Side-chain swaps in a minibinder against an Actinomyces DUF559 protein

The target, a DUF559 domain-containing protein from Actinomyces: MVEAGAVKIMRGVYLQPAPRLAPWEQLREATLARAAAALHTHPSAVCLTHEAAAIAHGYTCLTTEPDIHIAVPKVPTGGRRPLPTLTYTAEDGHTFRGRKVSLVRSTRLPRSEEVDVVDGLRVTNPLQTAVDCACDLPAREAICIVDSIFCKTCEADRFTRNCLGPTPEELRATLLAMLERYPRRPGLRRARAVLAIASPFSESPGESILRWAVHAAGLPEAVPQLCWQSREDSSTFFLDLGWEARKLDLEFDGYVKYGGSEDLRAEKSREMRLRRDGWRIERFEWSEIKKPHELAARLTSLFPADVVRNARPVRDLWL

The starting minibinder, 65 residues long: SRSEPRFFIGPDPDYYADVMTKAERELLRELLKKAADKNISEEEFEKVNKELRELQEKVKRKARQ

In silico complex, binder last:
């Protein structure tokens, strides 16, 4: 609801419009404003959790307009409340309607030492955020956030595979140990499955979902950010998700606009070099990433019959 | 670094429809218009925000009676 040019985001809370921002920035600003408003209108709230906490920390998230989760000591009737639906401005100037978003209040409180303050927002720290998302979000959505947490926490170098922070194995062990604090929490099977495949080397939600689909379909494990060196000139290239022995490369193409012809030529040259060395390159777009069953079927079709016969889908990754 | 999202608090005229006067609704409309102005100075924004909060508290008190 717009009141005299202000955007109503919650009862008695207004946002200054920013139609000149890119659409994704408008959505992000709306999410952070809803998060701040939720804390302001609920003085007893301990912190934000789940996607809003992840976004406040700067982690990537598949959805750009998530529900707003807050941890509160007590929830009266109904823990879920709809928020006003917002409209945004597309790059061509037309308005478009956002999705329905809810405020979700929960009495599951983090430990006090596991609450951070980021840009004035009380949020669960990265480890608790990972646990909450892994338990409560669909696995395909959770892995996007958890991978981003791994990426920023491990600080892994894709050339050397060394980490400035904890190794992925150390971080995974820490998070799995945290799950043991909640033996009756819904979603533990999903959380364990998500944590088992988490990686610091998936650099976008599309790459995370591709890797999730490979695991979920029970296909042979691929290497994210597989380093390949051209024999022709020793140039180094990173493959989004690859099997070196099979010479199979899966690439997420989230870019539909190139800045110039030089970028396009460089990508064609890279692709030709890979194909000359016998690589099969398969490219995936958002429309395919968003169809998980069709994605899994397409990935399965890339493998020999004997591999497919032995594939065991991981049911907990489909939760 | 990022600054906090710029939002402001004021009475909700739909929620307080039974207690807000016409003058209060007009004042709310004027304050919201000023706060929504993309060129508003930081000093003027803080002044407007303070007036919005004072109006909200006045309206809340009326609603409790």
């Amino acid at each position: 609801m717009v009141e005299a040019g202000a955007v109503k985001i919650m009862r008695g809370v207004y946002l200054q419009p920013a139609p000149r921002l890119a659409p994704w920035e408008q959505l992000r600003e709306a999410t952070l404003a809803r998060a701040a408003a939720a804390l302001h209108t609920h003085p007893s709230a301990v912190c934000l959790t789940h996607e809003a906490a992840a976004i406040a920390h700067g982690y990537t998230c598949l959805t750009t307009e998530p529900d707003i989760h807050i941890a509160v000591p007590k929830v009266p009737t109904g823990g879920r409340r709809p928020l006003p639906t917002l409209t945004y401005t597309a790059e061509d100037g037309h308005t478009f309607r956002g999705r329905k978003v809810s405020l979700v209040r929960s009495t599951r409180l983090p430990r006090s030492e596991e609450v951070d303050v980021v840009d004035g927002l009380r949020v669960t720290n990265p480890l608790q955020t990972a646990v909450d998302c892994a338990c409560d979000l669909p696995a395909r959505e959770a892995i996007c956030i958890v991978d981003s947490i791994f990426c920023k926490t491990c600080e892994a170098d894709r050339f050397t595979r060394n980490c400035l922070g904890p190794t992925p194995e150390e971080l995974r062990a820490t998070l799995l140990a945290m799950l043991e604090r909640y033996p009756r929490r819904p979603g533990l099977r999903r959380a364990r499955a998500v944590l088992a495949i988490a990686s610091p080397f998936s650099e976008s939600p599309g790459e995370s979902i591709l890797r999730w689909a490979v695991h979920a379909a029970g296909l042979p494990e691929a290497v994210p950010q597989l380093c390949w060196q051209s024999r022709e000139d020793s140039s180094t290239f990173f493959l989004d998700l690859g099997w070196e022995a099979r010479k199979l490369d899966l690439e997420f193409d989230g870019y539909v606009k190139y800045g110039g012809s030089e970028d396009l030529r460089a990508e064609k040259s890279r692709e030709m070099r890979l194909r000359r060395d016998g690589w099969r390159i398969e490219r995936f777009e958002w429309s395919e990433i968003k169809k998980p069953h069709e994605l899994a079927a397409r990935l399965t079709s890339l493998f020999p019959a004997d591999v497919v016969r032995n594939a065991r889908p991981v049911r907990d990754l489909w939760l | 670094s990022r600054s906090e999202p710029r939002f402001f608090i004021g009475p909700d005229p739909d929620y307080y429809a039974d207690v807000m006067t016409k003058a209060e609704r007009e004042l709310l409309r004027e304050l919201l218009k000023k706060a929504a102005d993309k060129n508003i100075s930081e000093e003027e924004f803080e002044k407007v925000n303070k007036e919005l909060r004072e109006l909200q508290e006045k309206v809340k008190r009326k609603a409790r009676q």

The site on the target combines strand residues (Lys8, Val13, Tyr14, Leu15), neighbouring loop residues (Glu3 to Ala6, Arg11, Gly12, Gln16, Pro17, Arg20) and a helical surface (Glu29, Leu32, Ala33, Ala36, His40). All structures here are models, so every effect on binding is predicted rather than measured. Each mutant is made from, and compared with, the best design so far, called the working design.

1. The starting binder has no dependable placement on the target, so its loop residue Arg6 has no assignable partner; what does R6T do? The swap is predicted to be neutral, and Arg6 stays. The mutant's placement is also uncertain, leaving no contacts to interpret.

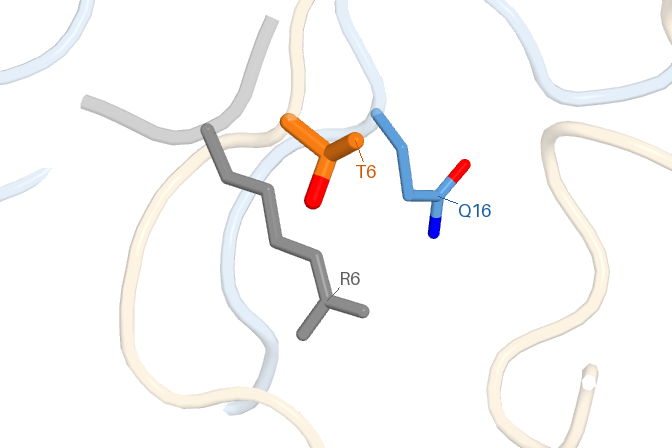
R6T is shown near target Gln16, with the old side chain gray, the new one orange and the target residue blue. Each close-up shows one of several predicted models, with close polar atoms joined by dashes; a bond that most other predictions lack is treated as absent in the text.

2. How does D12F fare at binder Asp12, another loop residue whose contacts are undefined? This mutant scores below the working design and is set aside. Phe12 cannot be placed reliably either, so lost charge and added bulk are both possible causes.

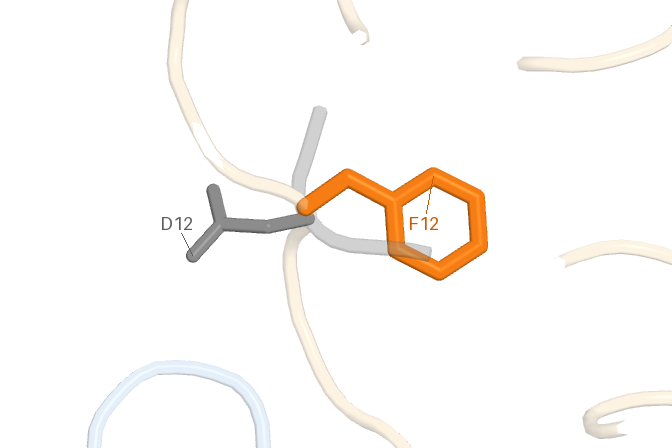
D12F is shown with the old binder laid onto the new pose, and no target residue is near enough to draw.

3. With the partners of Asp12 still unknown, what comes of D12N? Predicted binding is weaker, and Asp12 is kept. The binding mode remains unresolved, but asparagine is about the size of aspartate, which suggests that the negative charge matters.

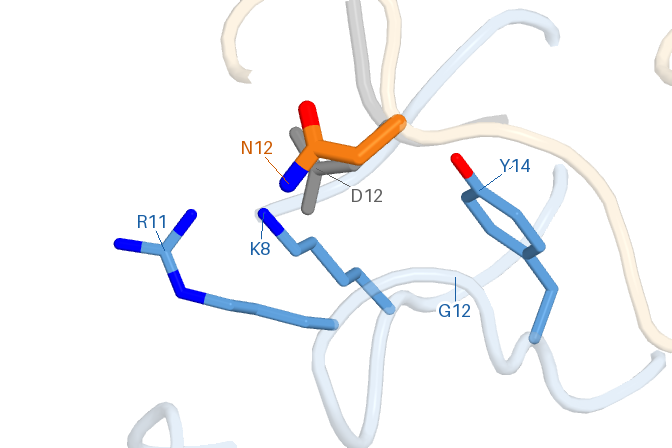
D12N appears with target Lys8, Arg11, Gly12 and Tyr14.

4. Binder Ala36, in the first helix, likewise has no defined contacts; what is the effect of A36G? Predicted affinity rises, and the mutant becomes the working design. The binder now has a credible placement, with Gly36 grazing target Ala4, Gly5, Ala6, Gln16 and Pro17. Removing the methyl group may let the helix settle against these loops.

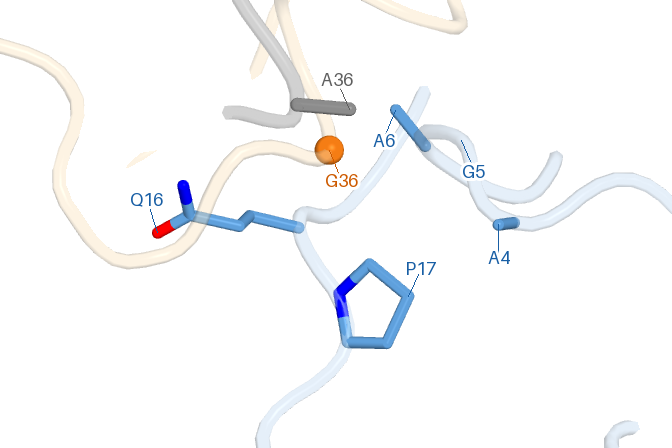
A36G is shown among target Ala4, Gly5, Ala6, Gln16 and Pro17.

5. What happens with K38P, where the binder's loop residue Lys38 lies against the similarly charged target Arg20? The swap is predicted to be beneficial and is carried forward. Pro38 only brushes target Gln16, while binder Pro5 gains contact with target Glu29. Relief of charge repulsion is a likely reason, though proline may also steady the loop.

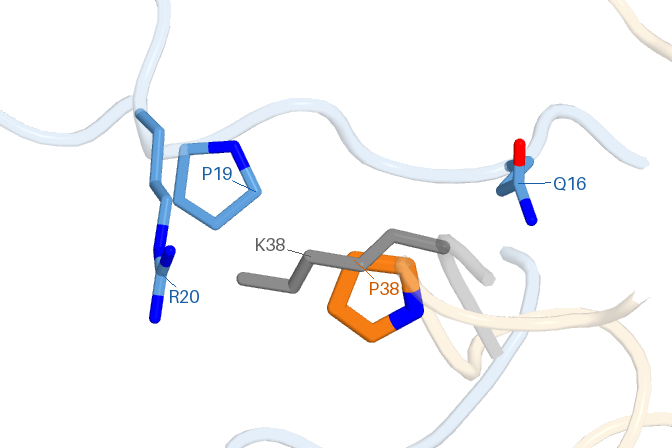
K38P is drawn with target Gln16, Pro19 and Arg20.

6. Binder Arg6 now shares a backbone-to-backbone hydrogen bond with target Gln16; how does R6L compare? The mutant is predicted to bind worse, so Arg6 remains. Leu6 keeps the bond and rests against Gln16, and binder Pro38 meets target Pro19. These added contacts do not explain the decline.

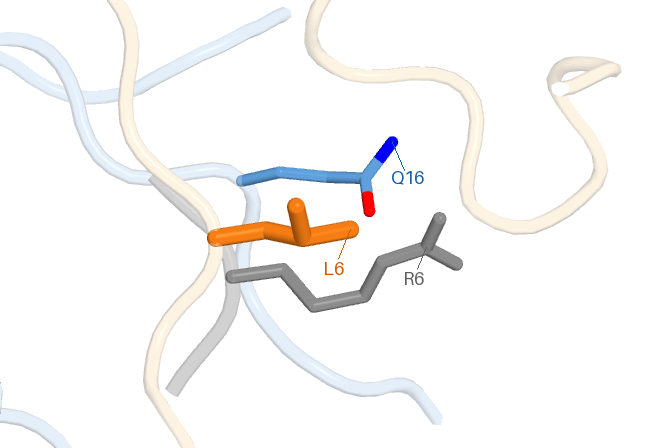
R6L is shown beside target Gln16.

7. Binder Phe7, in the strand, rests on target Val13 and Ala36, while binder Asn39, in a loop, has no lasting partner; what do F7Y and N39D do together? The double mutant scores above the working design, and both swaps are kept. Tyr7 touches the same residues, and Asp39 forms a salt bridge with target Arg20, although binder Asp14 loses its bridge to target Lys8. The new charge pair is a plausible contributor, but this mutant cannot separate the two swaps.

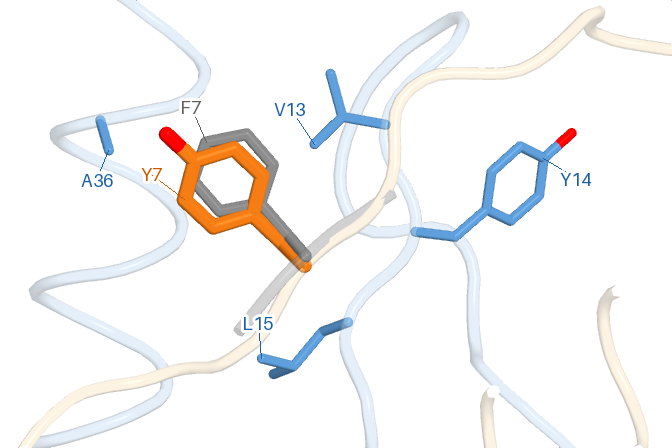
F7Y appears with target Val13, Tyr14, Leu15 and Ala36.

8. In the binder's first helix, Leu32 leans on target Tyr14 and hydrogen-bonds to target Ala6, backbone to backbone; what follows from L32I? Predicted affinity falls, and Leu32 stays. Ile32 retains both interactions and adds packing against target Gly5 and Ala6, so the contacts offer no clear cause. A side chain that branches next to the backbone may suit this helix less well.

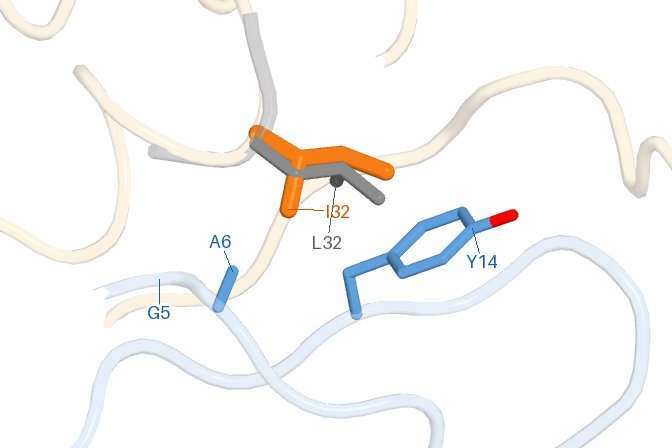
L32I is drawn with target Gly5, Ala6 and Tyr14.

9. What does A35G do in the same helix, where the backbone of Ala35 hydrogen-bonds to target Gln16? Predicted binding is stronger, and Gly35 joins the working design. The hydrogen bond persists, and binder Phe8 and Leu32 both gain packing against target Ala6. The smaller residue probably allows a closer fit around that loop.

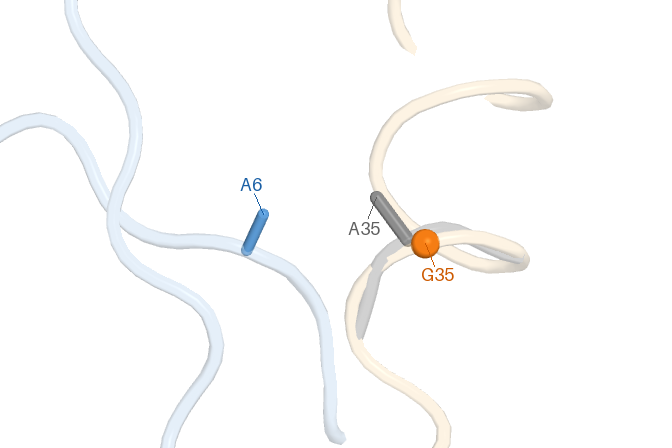
A35G is shown near target Ala6.

10. Binder Gly35 bonds to target Gln16 through its backbone; how does G35I fare? It scores far below the working design, which keeps Gly35. Ile35 preserves the bond, and binder Phe8 gains contacts with target Tyr14 and Gln16, none of which accounts for the drop. The order of glycine, then alanine, then isoleucine suggests that there is little room here.

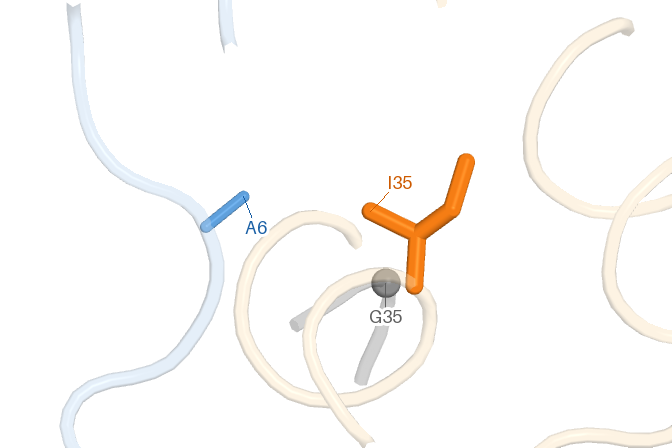
G35I is shown near target Ala6.

11. Binder Ser3, in a loop, has no consistent target contact, whereas Asp12 forms a salt bridge with target Lys8, lies against Arg11 and hydrogen-bonds to the backbone of Gly12; what comes of S3K with D12Q? Predicted affinity falls sharply, and neither swap is kept. Lys3 finds no stable partner, Gln12 touches target Lys8 and Arg11, and binder Pro38 meets target Pro19. The salt bridge gives way to a hydrogen bond, and the Gly12 bond disappears. Lost negative charge would fit D12F and D12N too, though S3K may share responsibility.

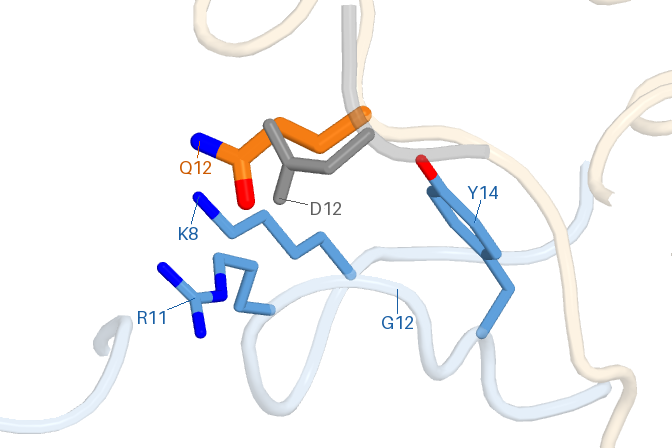
D12Q appears with target Lys8, Arg11, Gly12 and Tyr14.

12. The binder's strand residue Ile9 sits against target Val13 and His40, and its loop residue Tyr15 against target Arg11; what is the effect of I9D with Y15W? The mutant is predicted to bind much worse and is dropped. It no longer has a reliable position on the target. Putting a charge on a largely nonpolar patch could be responsible, as could the larger ring at position 15.

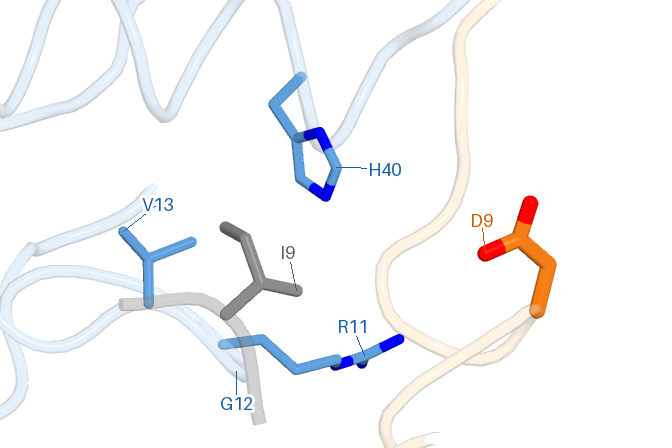
I9D is shown with the mutant laid onto the earlier design's pose, near target Arg11, Gly12, Val13 and His40.

13. How does D39L compare, given the salt bridge between binder Asp39 and target Arg20? The swap is predicted to be deleterious, so Asp39 stays. Leu39 makes only glancing contact with Arg20. This single swap supports the inference that an acid is useful here.

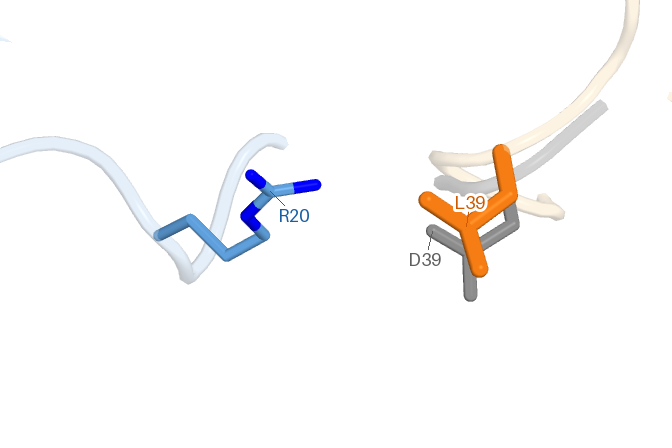
D39L is drawn beside target Arg20.

14. What happens when I9S alone replaces the binder isoleucine that contacts target Val13 and His40? Predicted binding is much weaker, and Ile9 is retained. Ser9 loses both contacts and just skims target Gly12. The patch appears to need a sizeable hydrophobic side chain, which also fits the mutant containing I9D.

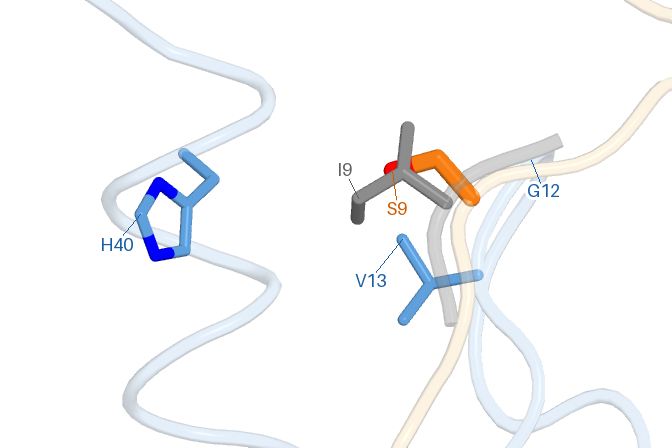
I9S appears with target Gly12, Val13 and His40.

15. Leu28, in the binder's first helix, lightly touches target Tyr14; what does L28K do? The mutant scores far below the working design and is set aside. Lys28 touches Tyr14 just as lightly, and binder Pro38 gains contact with target Pro19, so the interface leaves the result unexplained. Leucine may support the binder's own fold in a way that a charged residue cannot.

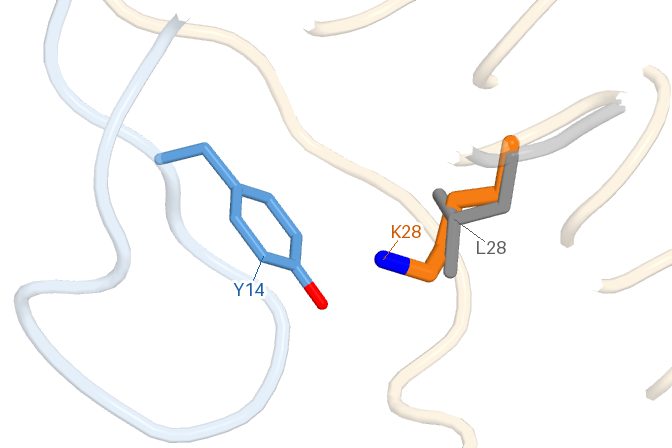
L28K is shown near target Tyr14.

16. What follows from P11M, in the binder loop where the backbone of Pro11 hydrogen-bonds to target Tyr14? Predicted affinity falls steeply, and Pro11 remains. The mutant's placement is too uncertain to assign contacts. Proline's ring probably shapes the loop so that neighbouring Gly10 and Asp12 can meet the target.

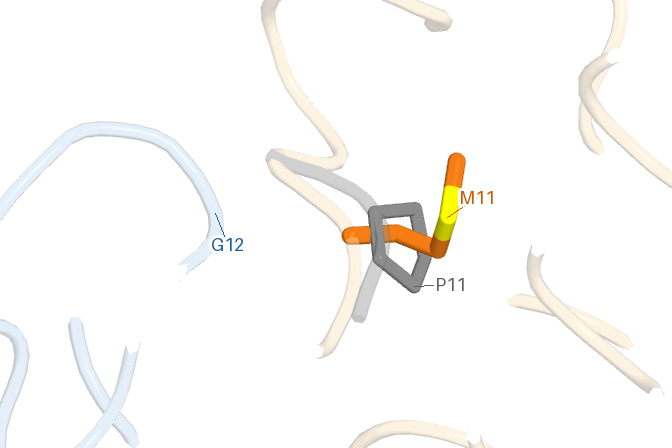
P11M is drawn with target Gly12.

The best design overall is mutant 9, which carries F7Y, A35G, A36G, K38P and N39D. It is predicted to bind far better than the start, and its interface is modelled with confidence.

Its sequence: SRSEPRYFIGPDPDYYADVMTKAERELLRELLKKGGDPDISEEEFEKVNKELRELQEKVKRKARQ

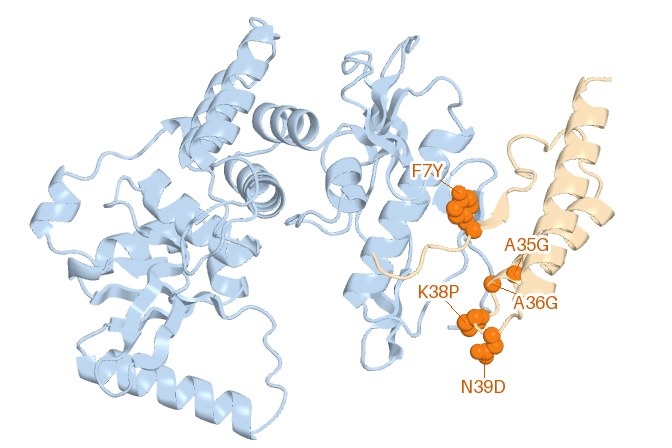
The whole final complex is shown with the target pale blue, the binder pale orange and the side chains that differ from the start as orange spheres.

The predictions favor a binder whose residues 6, 8 and 10 make backbone hydrogen bonds with target Gln16, Tyr14 and Gly12. Along this stretch they favor hydrophobic Ile9 against target Val13 and His40, proline at 11, and acidic Asp12 beside target Lys8. An aromatic residue at 7 covers target Val13 and Ala36. Binder Pro5 on the target helix, Tyr15 on target Arg11 and Lys33 paired with target Glu3 add to the modelled interface, though none is tested alone.

In the binder's first helix, the predictions favor leucine at 28 and 32 and glycine at 35 and 36, followed in the loop by proline at 38 and an acid at 39 facing target Arg20. They disfavor a polar residue at 9, a neutral one at 12, bulk at 35, lysine at 28 or 38, leucine at 6 or 39, methionine at 11 and isoleucine at 32. Extra contacts alone are a poor guide, since several mutants gain them while predicted binding weakens.